Researcher: The target is a surface-adhesin E family protein from an unclassified Acidisoma, possibly a single domain: MKPHAASILLPLLALGPACHAHAASARQGGWQGLDVTGPIARYVDDTNIVRSGEDVILWRLQDFRDRVTVGGKRIRSIRYQVEYDCNAQLRRGLYYEMYSGHMAGGKLVGLSYAMDNWREVASGAGMRIACGFHEDTKNSVSLAEQPQ

The starting design is a 72-residue minibinder: MTEEEIEKLFKEAEELLKNDDPTKIKFADDDDKPLSRATKFAWLAIIMFVFDEFEDVDIQEFIDKAEEYAKK

Co-folded model of the target and the binder:
Amino acid sequence: MKPHAASILLPLLALGPACHAHAASARQGGWQGLDVTGPIARYVDDTNIVRSGEDVILWRLQDFRDRVTVGGKRIRSIRYQVEYDCNAQLRRGLYYEMYSGHMAGGKLVGLSYAMDNWREVASGAGMRIACGFHEDTKNSVSLAEQPQ
Amino acid sequence: MTEEEIEKLFKEAEELLKNDDPTKIKFADDDDKPLSRATKFAWLAIIMFVFDEFEDVDIQEFIDKAEEYAKK
């Protein structure tokens, strides 16, 4: 039995024209950039988040500035699906795709279902996007997510 | 990444390979070519690298280390 809390938030970002237009400028091809200044650019797909109770499933992407060769195969990006347990603050990988081009372009080179065990979150960026908006408040906010 | 973090990751990958689970890693364009242990290990290592979001190391150098580790 999963009660639905009223989903009203008062996001400061929604009221102001976000001075952080840089977050929007980091967006590429439907991917929202999280850290795009180094040799590995990291992204999240914030348009296809699936929520069910405390569980959140979303896609991540890591894009390599330089081509990486693994076992004779050349890849430039990895697109992967992650599940977050927002209550326990754990995450697990569900599925990984390796691509020959940038940003999941080119050809699919390989796939993996490794690392399907729950692990603690080392970094908060993905967890914050997946879970950081589940709220105890009834403020009127529409972030396009159902609050838990 | 420190050398200790790299070695810990390689030991974890080695334990996963002990379970003889070759179905978790597939090349999209290969039919039934057997993958070498070094190749399976390197693919597992890069997946763990990506998932744990390691930084501050050359990813190709990391992969080269993984392939060497798997040989001995």

How does it sit?

Modeller: Its second helix lays Trp43, Ile46, Ile47, Val50 and Phe51 across the target's strands. A binder loop pairs its backbone with target Val109, Leu111 and Tyr113, while binder Asp52 and Glu53 meet target arginines. These structures are computed, so every binding effect is a prediction rather than a measurement. Each round mutates the reference, the best binder so far.

Researcher: What does Leu44→Tyr do?

Modeller: It is predicted to be tolerated, and a tie leaves the reference unchanged. Leucine grazes target Ala114 and tyrosine grazes target Ser112, suggesting that this helix position is peripheral.

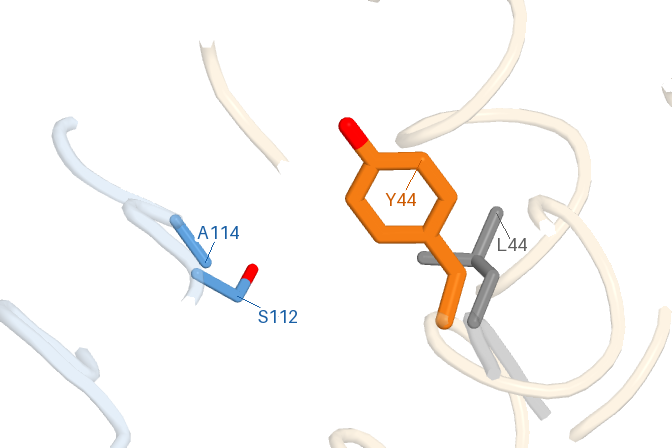
Leu44→Tyr near target Ser112 and Ala114, with the old side chain gray, the new one orange and target residues blue. Each close-up shows one of several predicted models, with close polar atoms joined by dashes; the text follows the consensus of the predictions, so the two can differ.

Researcher: And Lys26→Ile, Ile46→Gln and Ile47→Val?

Modeller: Computed binding goes down. Position 26 keeps its backbone pairing, but Gln46 trades target Phe64 and Ile78 for Val70, and Val47 retains only target Tyr96. Thinner hydrophobic packing may contribute, though no mutation is isolated.

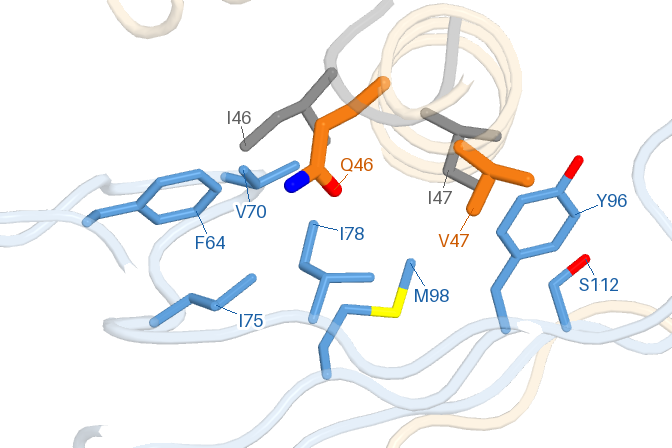
Ile46→Gln and Ile47→Val among target Phe64, Val70, Ile78 and Tyr96.

Researcher: What about Phe51→Tyr, Ile59→Glu and Gln60→Ala?

Modeller: A large predicted loss. Tyr51 leaves the site around target Tyr80 and Tyr96. In the third helix, Glu59 exchanges target Phe64 and Val68 for Ile40, and Ala60 loses the hydrogen bond to target Thr69. Placing charge against a nonpolar patch may add to the cost.

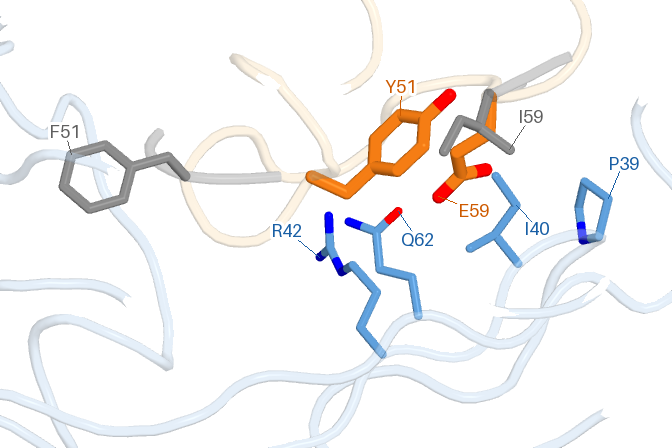
Phe51→Tyr and Ile59→Glu near target Ile40 and Gln62, with the old binder overlaid on the new pose.

Researcher: How do Lys24→Tyr, Trp43→Asp and Ile63→Tyr fare?

Modeller: They are predicted to impair binding severely. Asp43 gives up tryptophan's packing against target Val70 and Met98, a surface probably ill suited to a carboxylate. Tyr24 loses backbone hydrogen bonds and the salt bridge to target Asp116, while Tyr63 still meets target Val70.

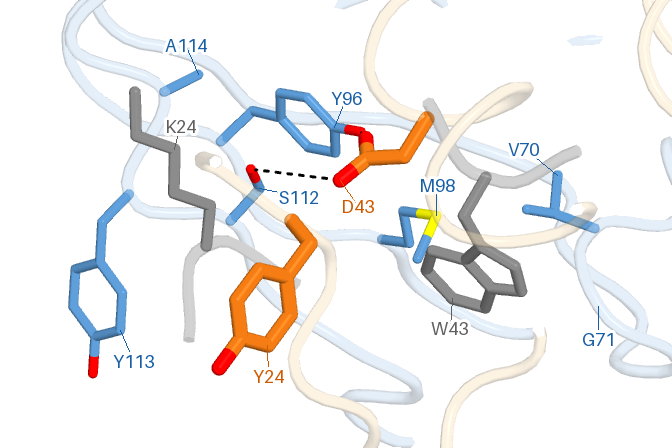
Trp43→Asp and Lys24→Tyr with target Val70, Met98 and Tyr113.

Researcher: Glu53→Asp?

Modeller: Computed binding falls. This loop residue swaps salt bridges with target Arg60 and Arg91 for one with Arg42. The charge is unchanged, so shorter reach is a plausible cause in this setting.

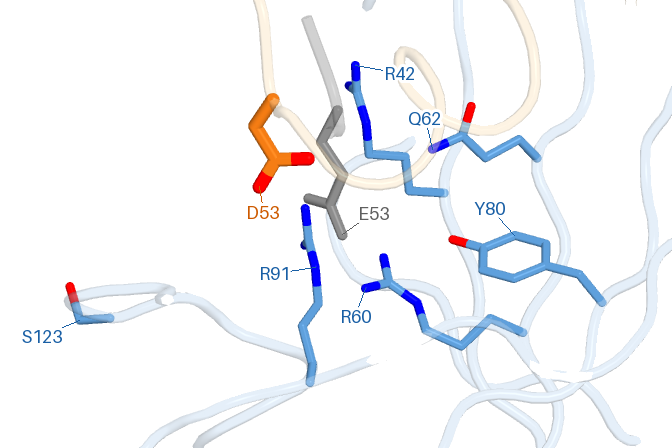
Glu53→Asp among target Arg42, Arg60 and Arg91.

Researcher: What happens with Asp29→Ile?

Modeller: Computed binding holds steady. The loop loses this residue's salt bridge to target Lys73, which seems dispensable, perhaps because binder Asp30 also pairs with that lysine.

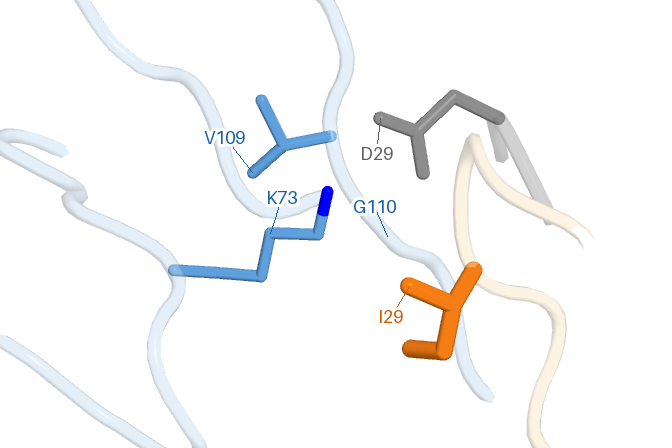
Asp29→Ile near target Lys73 and Val109, with the old binder overlaid on the new pose.

Researcher: And Val50→His?

Modeller: It is predicted to be damaging. Valine nestles against target Gln62, Ile78 and Tyr80; histidine instead meets target Arg91 and Asp116, and the binder shifts. The polar ring probably fits valine's site poorly.

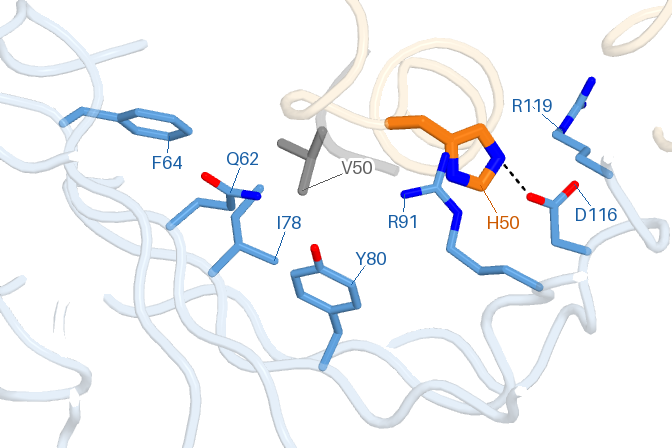
Val50→His with target Ile78, Tyr80, Arg91 and Asp116.

Researcher: What about Phe27→Leu, Glu53→Met and Glu67→Leu?

Modeller: Computed binding drops sharply. Leu27 still rests against target Lys73, but uncharged Met53 cannot form salt bridges, and Leu67 loses the hydrogen bond to target Gly71. Those polar losses are plausible causes, though their shares are unknown.

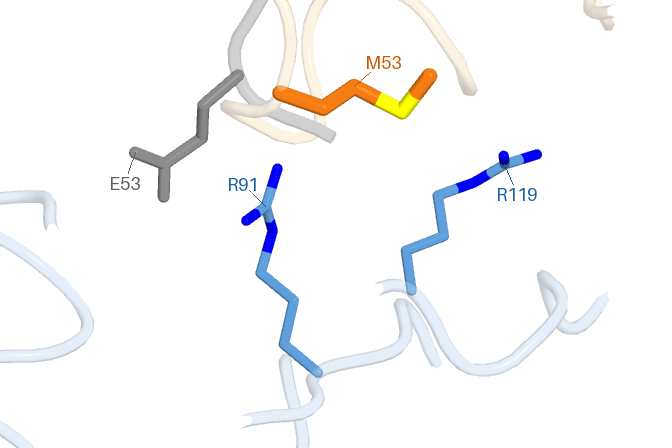
Glu53→Met near target Arg91 and Arg119, with the old binder overlaid on the new pose.

Researcher: Ala28→Arg, Asp30→Asn and Val50→Leu?

Modeller: Together they are predicted to be tolerated. Arg28 keeps the backbone pairing with target Val109, although Asn30 loses the salt bridge to target Lys73. Leu50 occupies valine's site and also reaches target Tyr96, suggesting room for a larger aliphatic side chain.

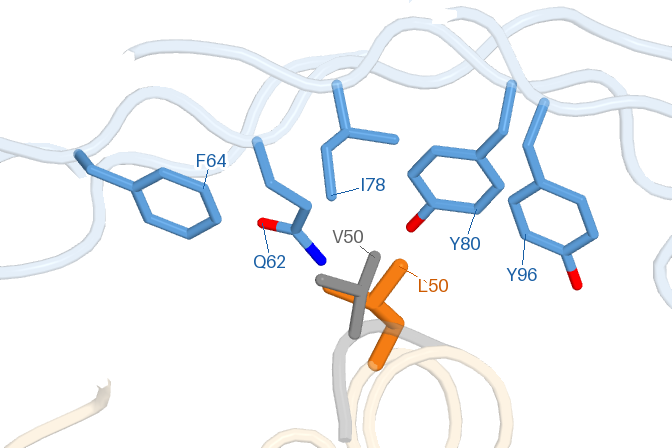
Val50→Leu with target Gln62, Ile78, Tyr80 and Tyr96.

Researcher: How about Lys24→Leu, Ala42→Leu and Glu53→Asp?

Modeller: Computed binding is about level. Leu24 loses the salt bridge to target Asp116, while Leu42 gains packing against target Val70. Here Asp53 engages target Arg60 and Gln62 as well as Arg42, which may explain why this round fares better than the aspartate alone.

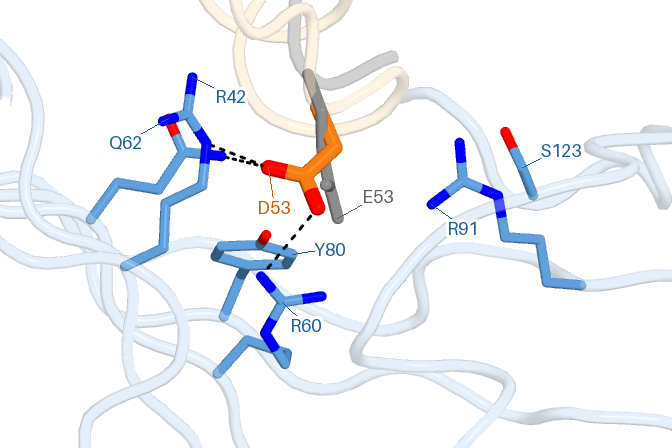
Glu53→Asp with target Arg42, Arg60 and Gln62.

Researcher: And Lys24→Ile, Phe27→Asp and Phe54→Glu?

Modeller: A predicted loss. Asp27 gains a salt bridge to target Lys73, but Ile24 loses backbone hydrogen bonds to target Ser112 and Tyr113, as does Glu54 to target Arg42. Looser loop anchoring may outweigh the new charge pair.

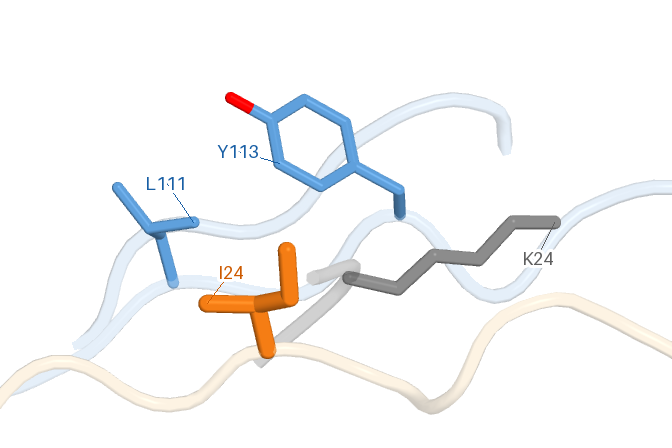
Lys24→Ile near target Leu111 and Tyr113, with the old binder overlaid on the new pose.

Researcher: What does Ile47→Asn do?

Modeller: It is predicted to be neutral. Asparagine stays against target Tyr96, and a new hydrogen bond to target Ser112 may offset lost packing with target Met98 and Met115.

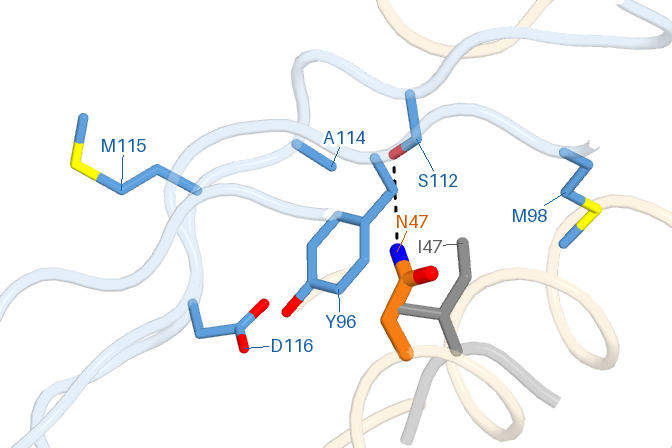
Ile47→Asn with target Tyr96, Met98, Ser112 and Met115.

Researcher: Phe27→Leu, Asp52→Lys and Glu53→Arg?

Modeller: They are predicted to impair binding. Leu27 keeps its contact, but Lys52 faces the like charge of target Arg119, and Arg53 has no stable partner. Charge reversal probably conflicts with this arginine-rich surface.

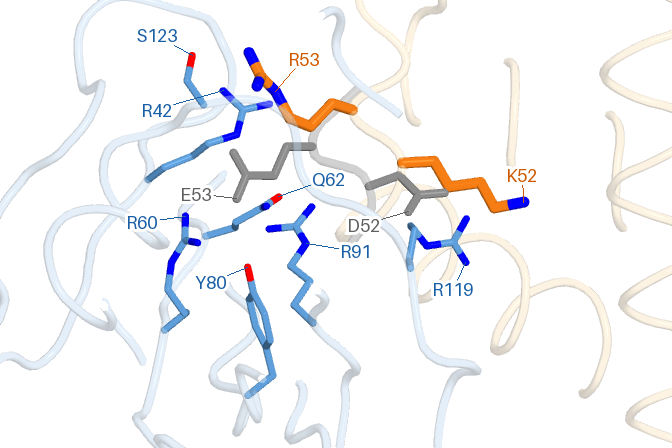
Asp52→Lys and Glu53→Arg near target Arg60, Arg91 and Arg119.

Researcher: What about Lys26→Glu, Ala28→Asn and Met48→Asp?

Modeller: Computed binding goes down. The loop's backbone pairing survives, but Asn28 loses packing against target Val109. Asp48 leaves target Met115 and bridges to target Arg119, close to the negatively charged target Asp116. Lost packing or repulsion could be responsible.

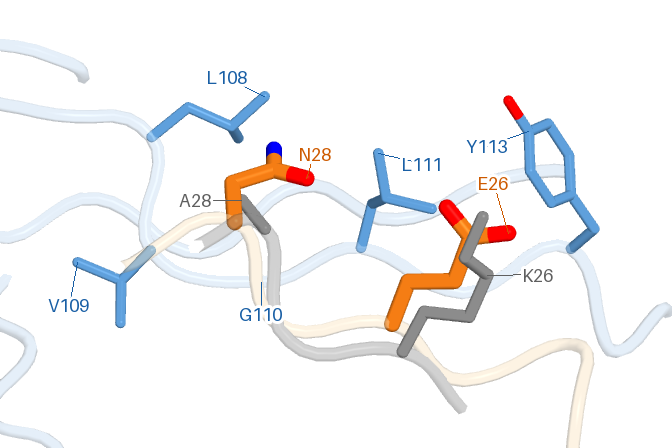
Lys26→Glu and Ala28→Asn beside target Val109 and Leu111.

Researcher: And Phe51→Ser?

Modeller: Computed binding goes up, and this design replaces the start as the reference. Serine gives up extensive aromatic packing, keeps the backbone hydrogen bond to target Arg91 and adds a hydrogen bond to target Asp116. Binder Thr23 also gains backbone bonds to target Ser112, Tyr113 and Ala114. A small polar residue may suit these charged neighbours and let the binder settle differently.

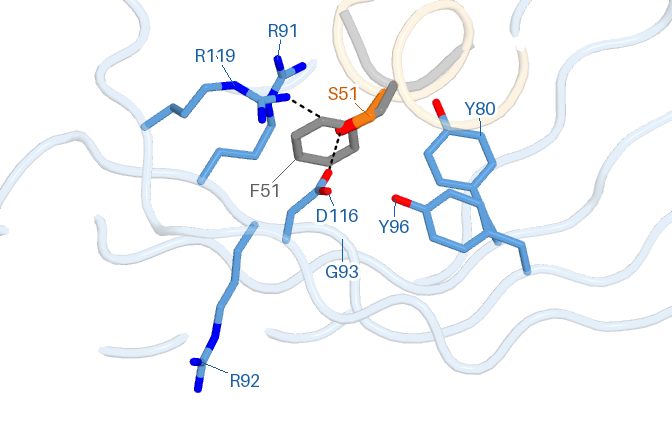
Phe51→Ser with target Arg91, Tyr96 and Asp116.

Researcher: How do Ile46→Leu, Glu53→Asp and Ile59→Pro fare?

Modeller: They bring a predicted gain over the Ser51 reference and are kept. Leu46 preserves packing against target Ile78. Asp53 gives up target Arg91 but holds Arg60 and adds Arg42, Gln62 and Ser123. Pro59 retains target Ile40, Phe64 and Val68 and adds Pro39. The broader contacts may help, but no single mutation can take the credit.

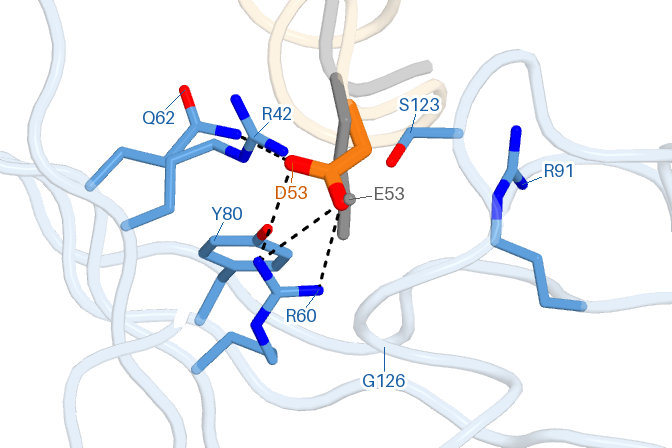
Glu53→Asp with target Arg42, Arg60, Gln62 and Ser123.

Researcher: Which design is best overall?

Modeller: The one carrying Ile46→Leu, Phe51→Ser, Glu53→Asp and Ile59→Pro, a large predicted gain over the start with a confidently modelled interface: MTEEEIEKLFKEAEELLKNDDPTKIKFADDDDKPLSRATKFAWLALIMFVSDDFEDVDPQEFIDKAEEYAKK

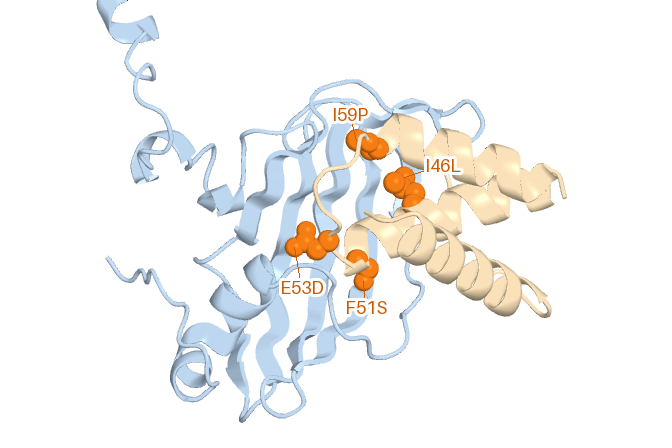
The final complex, with the target pale blue, the binder pale orange and side chains that differ from the start as orange spheres.

Researcher: What does this target want from a binder?

Modeller: The predictions favor a nonpolar centre with polar anchors around it. Binder position 50 suits valine or leucine, against target Ile78 and Tyr80. Trp43, isoleucine or leucine at 46, and isoleucine or proline at 59 extend that packing, although the evidence for them comes from combined mutations. Position 47 accepts asparagine, and 51 does better with hydrogen-bonding serine than with phenylalanine, despite the ring's wider contacts.

They also favor keeping the binder's loop at 23–28 paired with the target's backbone, and acids at 52 and 53 facing the target's arginines. Aspartate at 53 depends on context: it is a predicted loss alone, but fits combinations in which it still reaches target Arg60. Avoid histidine at 50 and, on the less direct evidence of combined mutations, acids at 43 or 59 and removing or reversing the negative charges at 52 and 53.